Design review of a minibinder against YdaF

An isoleucine near the C terminus marks this site on YdaF, a putative ribosomal N-acetyltransferase from Alphaproteobacteria. It lies on a strand that the starting 81-residue minibinder pairs with from both sides. Every structure and effect described here comes from computational prediction, not experiment.

Target: MFFPFRTLSTARCRIDPLRAEDAEELWAITDESVTAKVHFLPDPFTLSDARALIAGCSKHDCFLAVRDRRLGHLLGVIGAHRQAGRRIEIGYWFAATARGRGLATESLRAATGLIAQRFPTCRLVAECHPENGPSRALLERIGFASSGAAGKRPGRQLFSQAVSAMRIDVC

Starting binder: MTTILIPNDRGEIVARAENPDGPMPDAFLRLLARHIERLHRLLDENDDEPQVTTFEFDGATYFLEVEKDDDGNVVAWLARL

Predicted starting complex, target first:
């Protein structure tokens, strides 16, 4: 795991790494409404895919569970993916029943804040389709701004948080 | 844009950077060089795992990371916290 993540608590959420025990819940919340919007997820998304995703955490990729703070069930997933050029791409998806309640904003603000604290020389980035108004509004609420650049995927825009770091060439 | 040469305590240039804000104090450059050299040794000793530290100078805290880039060059990244 590229980043040892401590447990975070917010008003309504607990955020910690996805575990093998989460596979069935991850499968259940990752329906067609999610796979239509999250490019790297298979469609259909199977229980085997959920297990592979959880097992596939590496020094470059971390997946965090967003859980109901009181009841413990899975509300969503936040992904952090280290990329070339001092970038960490943020991805997320939430159960349909967890949407429209401010939970994504609450949990993403906490998680991206911790990631920025741990990697102060990296730029946090995210992609969304410009017509995905809810995702765009969410990114803007948590401090991302459109960079004006296209994302890696067709039709997507790159959003980023500002960071200032000086590159030094070591001899 | 100013080219900054980063000497160690023996006067050897151990790193260089472009700084749009101009030159830096010599005491800062020497401190930076010491951290760069230490993290570079640790990078070599730890299978090119990126190495990080923080340090204080003149009331400010700095974050420094040393790694290899995709071309195999050793690079450092400096941020003021």
């Amino acid at each position: 795991m590229f980043f040892p993540f401590r447990t975070l608590s917010t008003a309504r959420c607990r955020i910690d790494p996805l575990r093998a025990e989460d596979a069935e819940e991850l499968w259940a919340i990752t329906d067609e409404s999610v796979t239509a919007k999250v490019h790297f997820l298979p469609d259909p998304f199977t229980l085997s895919d959920a297990r592979a995703l959880i097992a596939g955490c590496s020094k470059h990729d971390c997946f965090l569970a967003v859980r109901d703070r009181r009841l413990g069930h899975l509300l969503g997933v936040i992904g952090a993916h280290r990329q070339a050029g001092r970038r960490i791409e943020i991805g997320y998806w939430f159960a349909a029943t967890a949407r429209g309640r401010g939970l994504a904003t609450e949990s993403l603000r906490a998680a991206t804040g911790l990631i920025a604290q741990r990697f102060p020389t990296c730029r946090l980035v995210a992609e969304c389709h410009p017509e995905n108004g809810p995702s765009r509004a969410l990114l803007e609420r948590i401090g991302f701004a459109s960079s004006g650049a296209a994302g890696k995927r067709p039709g997507r825009q790159l959003f980023s948080q500002a960071v200032s770091a000086m590159r030094i060439d070591v001899c | 844009m100013t080219t900054i040469l980063i000497p160690n305590d023996r006067g050897e240039i151990v790193a260089r950077a472009e700084n749009p804000d101009g030159p830096m104090p010599d005491a800062f450059l020497r401190l930076l060089a010491r951290h760069i050299e230490r993290l570079h040794r640790l990078l070599d000793e730890n299978d090119d795992e990126p190495q990080v530290t923080t340090f204080e100078f003149d009331g400010a805290t700095y974050f420094l990371e040393v790694e290899k880039d995709d071309d195999g060059n050793v690079v450092a990244w400096l941020a003021r916290l």

Binder strands 2 and 5 hydrogen-bond to the backbone of target M166 to C171, while helix 1 helps cover that isoleucine, target I168. Each round alters the best design so far, the incumbent, and substitution positions always refer to the binder.

Round 1 tries N to M at position 19 and L to W at position 78. N19 rests on target M166, while L78 pairs with that residue's backbone and touches target I168. After these substitutions, the binder is predicted to lose affinity. No reliable pose emerges, and neither change can be singled out.

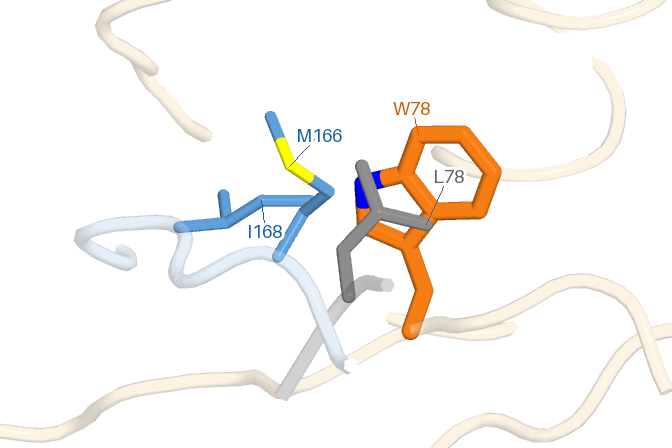
L to W at position 78 near target M166 and I168, with old side chains gray, new ones orange and target residues blue in the close-ups. Each close-up shows one of several predicted models, with close polar atoms joined by dashes; the description keeps to bonds found in a majority of the models.

Round 2 tries A to L at position 15, on strand 2, where alanine only grazes target I168 to C171. The variant's modelled grip neither tightens nor loosens appreciably, so the incumbent stays. Leucine reaches target I168 and V170, but binder L32, H40 and A76 lose contacts there, perhaps cancelling the gain.

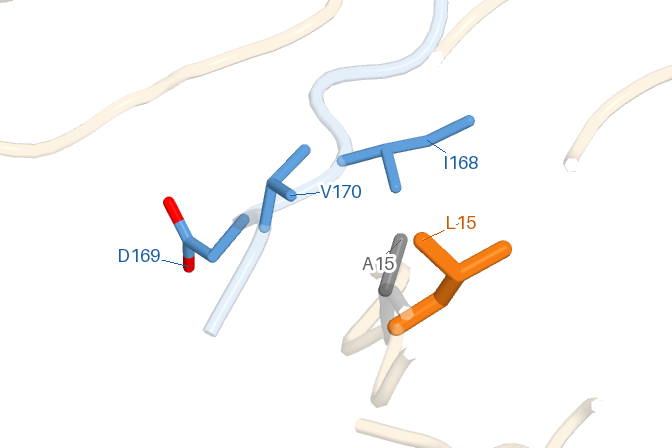
A to L at position 15 near target I168 to V170, with the old binder laid onto the new pose.

Round 3 replaces the same alanine, A to M at position 15. With methionine, the predicted hold tightens, and this variant becomes the incumbent. M15 lies against target I168 and V170, and its flexible chain may fit more easily than branched leucine, though it too costs neighboring contacts.

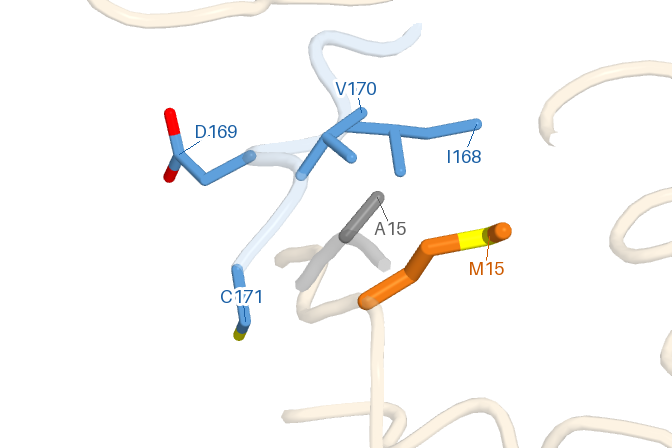
A to M at position 15 near target I168 to C171.

Round 4 tries M to V at position 15, F to Y at 63, E to K at 67 and W to K at 77. M15 covers target I168 and V170, F63 meets target P120 and T121, E67 forms a salt bridge with target R86, and W77 touches target R86, T121 and R167. The variant is expected to fall far short of the incumbent. Its pose is uncertain, and lysines facing arginines are one plausible cause.

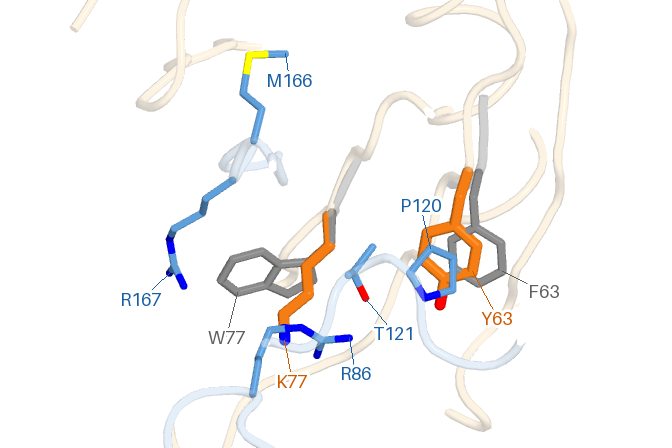
F to Y at position 63 and W to K at 77 near target R86, P120, T121 and R167, laid onto the earlier pose.

Round 5 tries M to H at position 15, H to K at 40, F to L at 63 and L to M at 78. The old residues respectively cover target I168 and V170, graze V170, meet P120 and T121, and pair with M166. Versus the incumbent, this is probably the weaker binder. H15 keeps only target V170 and L63 merely brushes target T121, while K40 and M78 change little. Thinner nonpolar packing may be responsible.

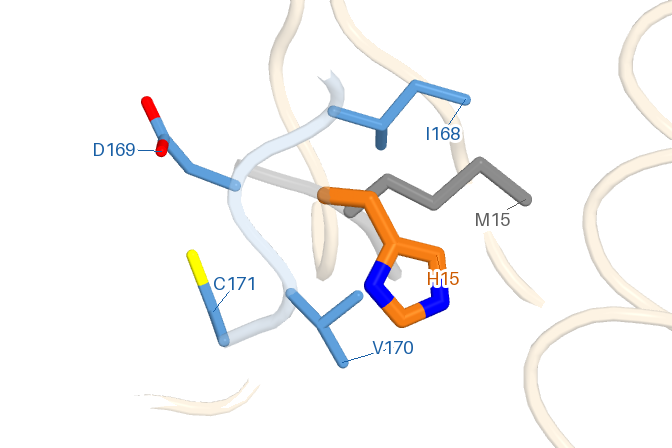
M to H at position 15 near target I168 to C171.

Round 6 tries A to Q at position 79, on strand 5, where alanine sits against target P120. After the substitution, computed affinity drops. Glutamine meets target A165 instead, and binder L81 also leaves P120, suggesting that the longer side chain displaces this end of the strand.

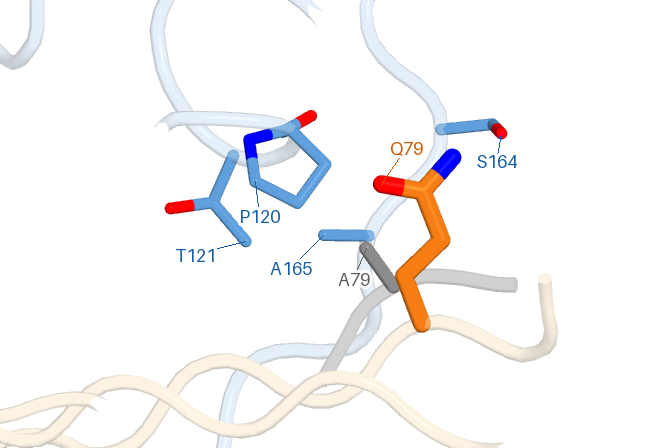
A to Q at position 79 near target P120, T121, S164 and A165.

Round 7 tries V to L at position 14, M to E at 15, A to Y at 17 and V to Y at 74. V14 and V74 pair with the backbone of target C171 and V170, respectively, and M15 and A17 both touch target I168. The predicted grip loosens greatly. No dependable pose remains, possibly because a charge and two large rings disrupt a close, nonpolar fit.

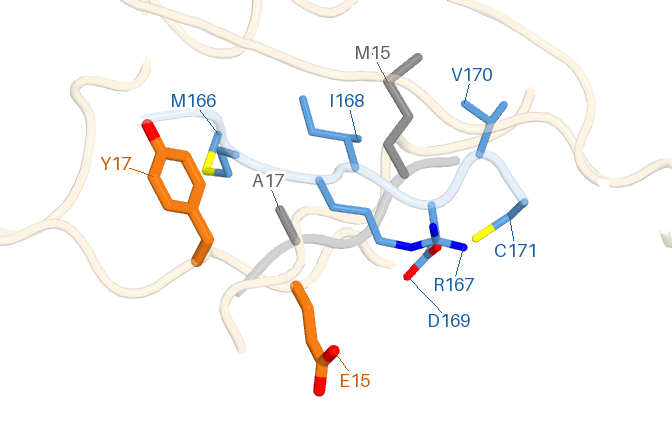
M to E at position 15 and A to Y at 17 near target M166 to C171, laid onto the earlier pose.

Round 8 tries T to S at position 54, a strand 3 residue with no lasting target contact. With serine, the modelled hold loosens. Binder M15 leaves target V170, and binder E65 loses its salt bridge to target R86. Serine touches nothing on the target either, so the effect is presumably indirect.

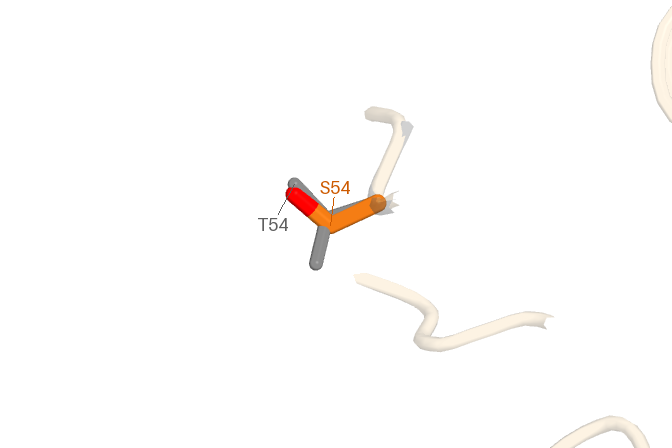
T to S at position 54, with the old binder laid onto the new pose and no target residue close enough to draw.

Round 9 tries L to W at position 78 alone, where leucine pairs with and rests on target M166. Given tryptophan, the variant is expected to bind far less well than the incumbent. As in round 1, the pose is unresolved, suggesting that the ring is too bulky beside the paired strands.

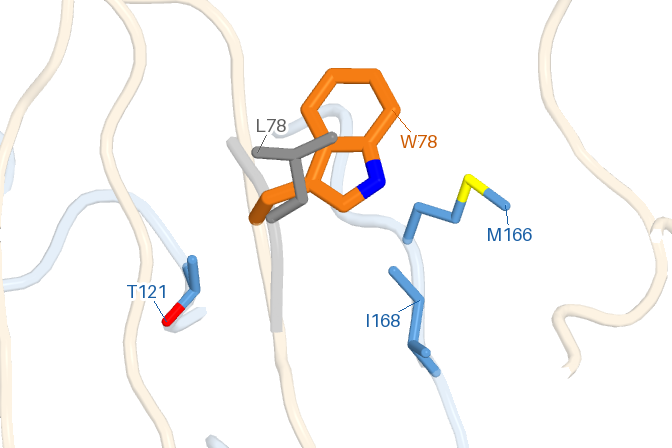
L to W at position 78 near target T121, M166 and I168.

Round 10 tries H to R at position 40, D to R at 44, E to I at 65 and E to Q at 67. H40 grazes target V170, D44 has no steady partner, and both glutamates bridge to target R86, with E65 also bonding to target T121. Versus the incumbent, this is probably the stronger binder, and it takes over.

The pose shifts. R40 lies on target V170 and hydrogen-bonds to the C171 backbone, I65 brushes target L8 and L114, Q67 bonds to target R6, and R44 stays free. Binder E49 now engages target S9 and R14. This new footing near the target's N terminus may explain the gain, which belongs to the set as a whole.

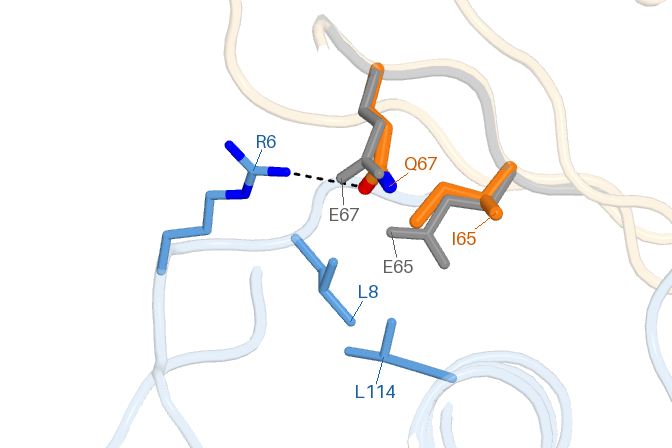
E to I at position 65 and E to Q at 67 near target R6, L8 and L114, with the old binder laid onto the new pose.

Round 11 tries M to G at position 15 and A to Q at 79, whose old side chains now touch target I168 and A165, respectively. After both, predicted affinity falls sharply. G15 scarcely meets the target, and Q79 bonds to the backbone of target A162. Binder Q51 and V52 lose hydrogen bonds to target R69 and S9, which probably weakens the new footing.

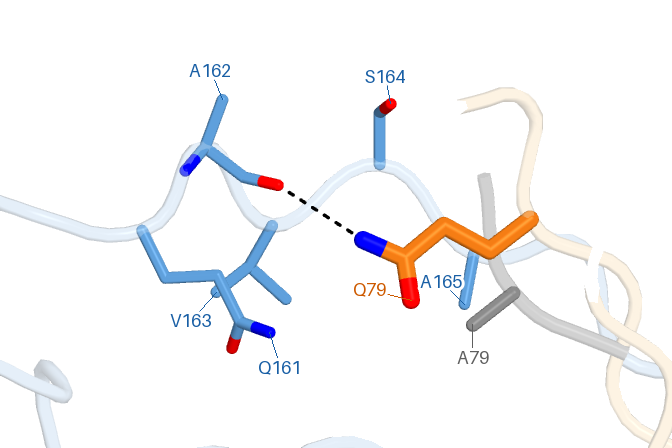
A to Q at position 79 near target Q161 to A165.

Round 12 tries D to G at position 47, a loop residue without a steady partner, and A to Q at 79, beside target A165. The computed grip loosens greatly. G47 stays free and Q79 meets target V163 and A165. Binder strand 4 gains contacts, but these apparently cannot offset the bonds from binder P50 to V52 lost at target S9 and R69.

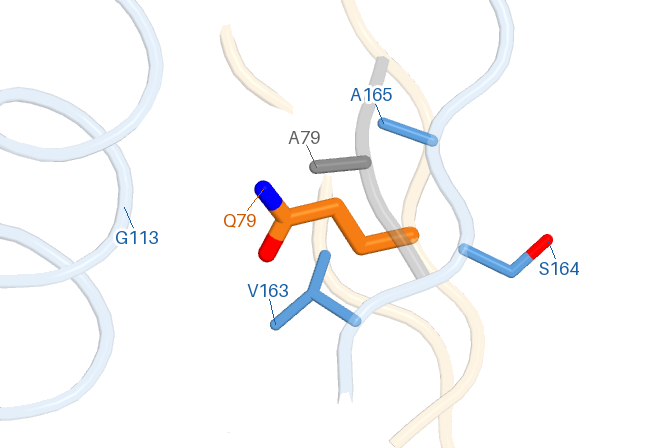
A to Q at position 79 near target G113 and V163 to A165.

Round 13 tries V to A at position 14 and R to Q at 40, both of which bond to the backbone of target C171. With this pair, the predicted hold loosens. A14 keeps its backbone bond, but the shorter Q40 loses arginine's and only skims target V170. The bonds to target S9 and R69 also disappear, and either loss could contribute.

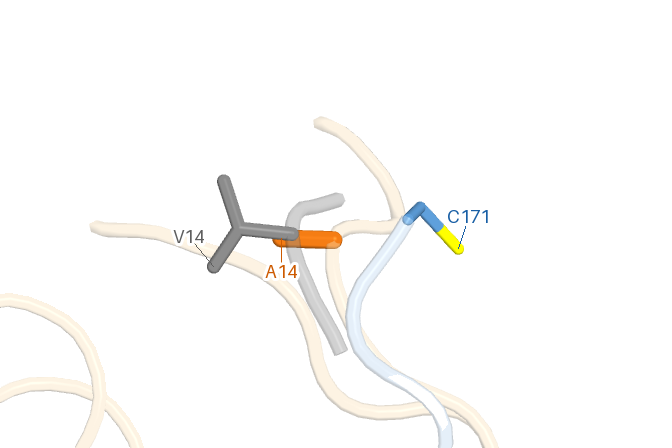
V to A at position 14 near target C171.

Round 14 tries R to L at position 40, E to H at 49, V to M at 75 and A to I at 79. The old residues respectively engage target V170 and C171; T7, S9 and R14; R167; and A165. The variant is expected to fall far below the incumbent. No trustworthy pose forms, perhaps because two polar anchors go at once.

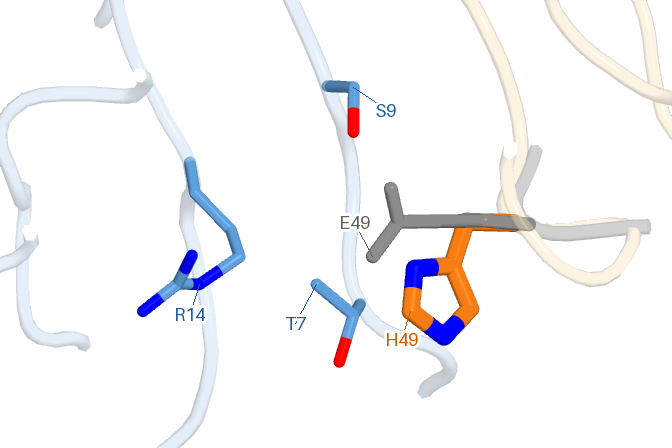
E to H at position 49 near target T7, S9 and R14.

Round 15 tries A to Q at position 79 alone, where alanine meets target A165. Versus the incumbent, this is probably a much weaker binder. Glutamine keeps that contact, yet the bonds to target S9 and R69 vanish again. On this incumbent, it is therefore enough to disturb the distant pairing and may explain rounds 11 and 12.

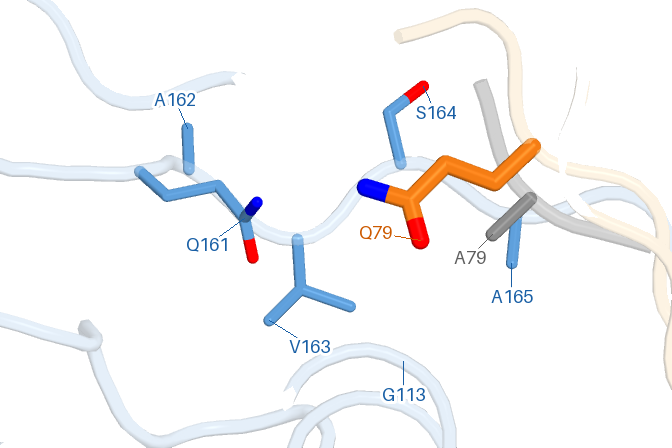
A to Q at position 79 near target G113 and Q161 to A165.

Round 16 tries F to L at position 63 and Q to E at 67. F63 lies on target A110, G113 and L114, and Q67 bonds to target R6. After both, the binder shows a large predicted gain in affinity and becomes the incumbent. L63 meets target R109 and G113, binder I65 settles on target L114, and E67 forms a salt bridge with target R118. Leucine, also present in round 5, faces a different surface here, and the smaller side chain and restored charge may together seat strand 4 against this helix.

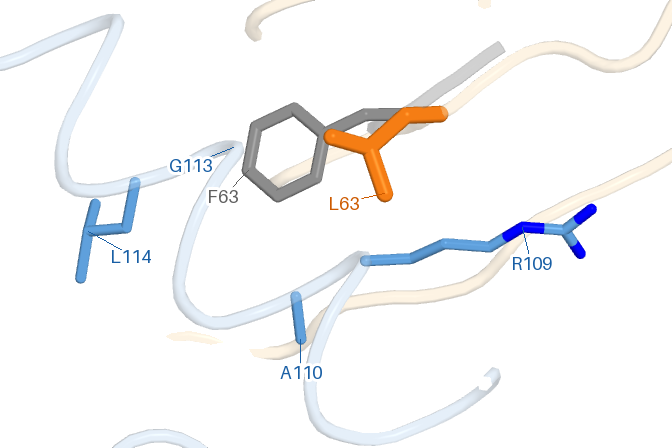
F to L at position 63 near target R109, A110, G113 and L114.

Round 17 tries M to G at position 15, where methionine covers target I168 and V170, and A to Q at 79, beside target A165. The modelled grip tightens, and both substitutions are kept. Neither new residue does more than brush the target, so contacts do not explain the gain. The same pair fares badly in round 11, so its effect appears to depend on the round 16 substitutions.

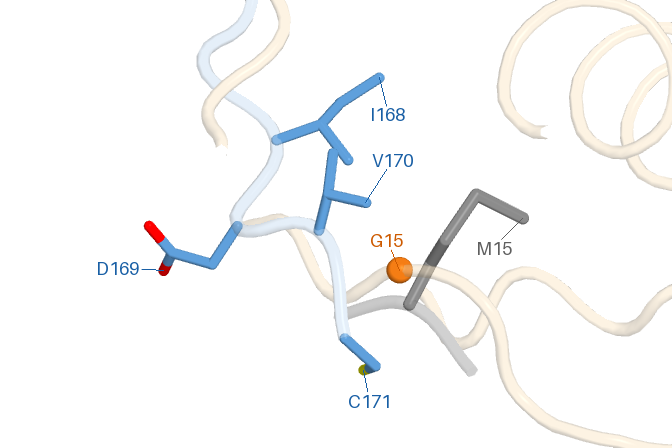
M to G at position 15 near target I168 to C171.

This design is the overall best, with a confidently modelled interface and predicted binding far stronger than at the start.

Final binder: MTTILIPNDRGEIVGRAENPDGPMPDAFLRLLARHIERLRRLLRENDDEPQVTTFEFDGATYLLIVEKDDDGNVVAWLQRL

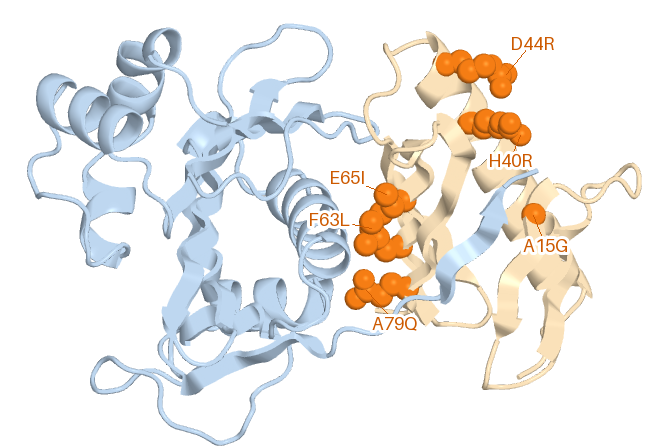
The final complex, with the target pale blue, the binder pale orange and side chains that differ from the start as orange spheres.

The predictions favor a binder that clasps target M166 to C171 through backbone bonds from positions 14, 16, 74, 76 and 78. Nonpolar binder residues I6, A17, L32, I36 and A76 surround target I168, and R40 reaches the terminal backbone. A second anchor uses binder E49 against target R14, with binder P50 to V52 bonding to target S9 and R69. Along the target helix, the preference is for aliphatic side chains at positions 63 and 65 and an acid at 67 facing target R118.

The predictions discourage tryptophan at position 78 and serine at 54. Less certainly, since these changes come in groups, they discourage lysines facing target arginines, added rings at 17 and 74, and removal of binder R40 or E49. Positions 15 and 79 depend on context: glycine and glutamine are favored there only together and with L63 and E67 in place.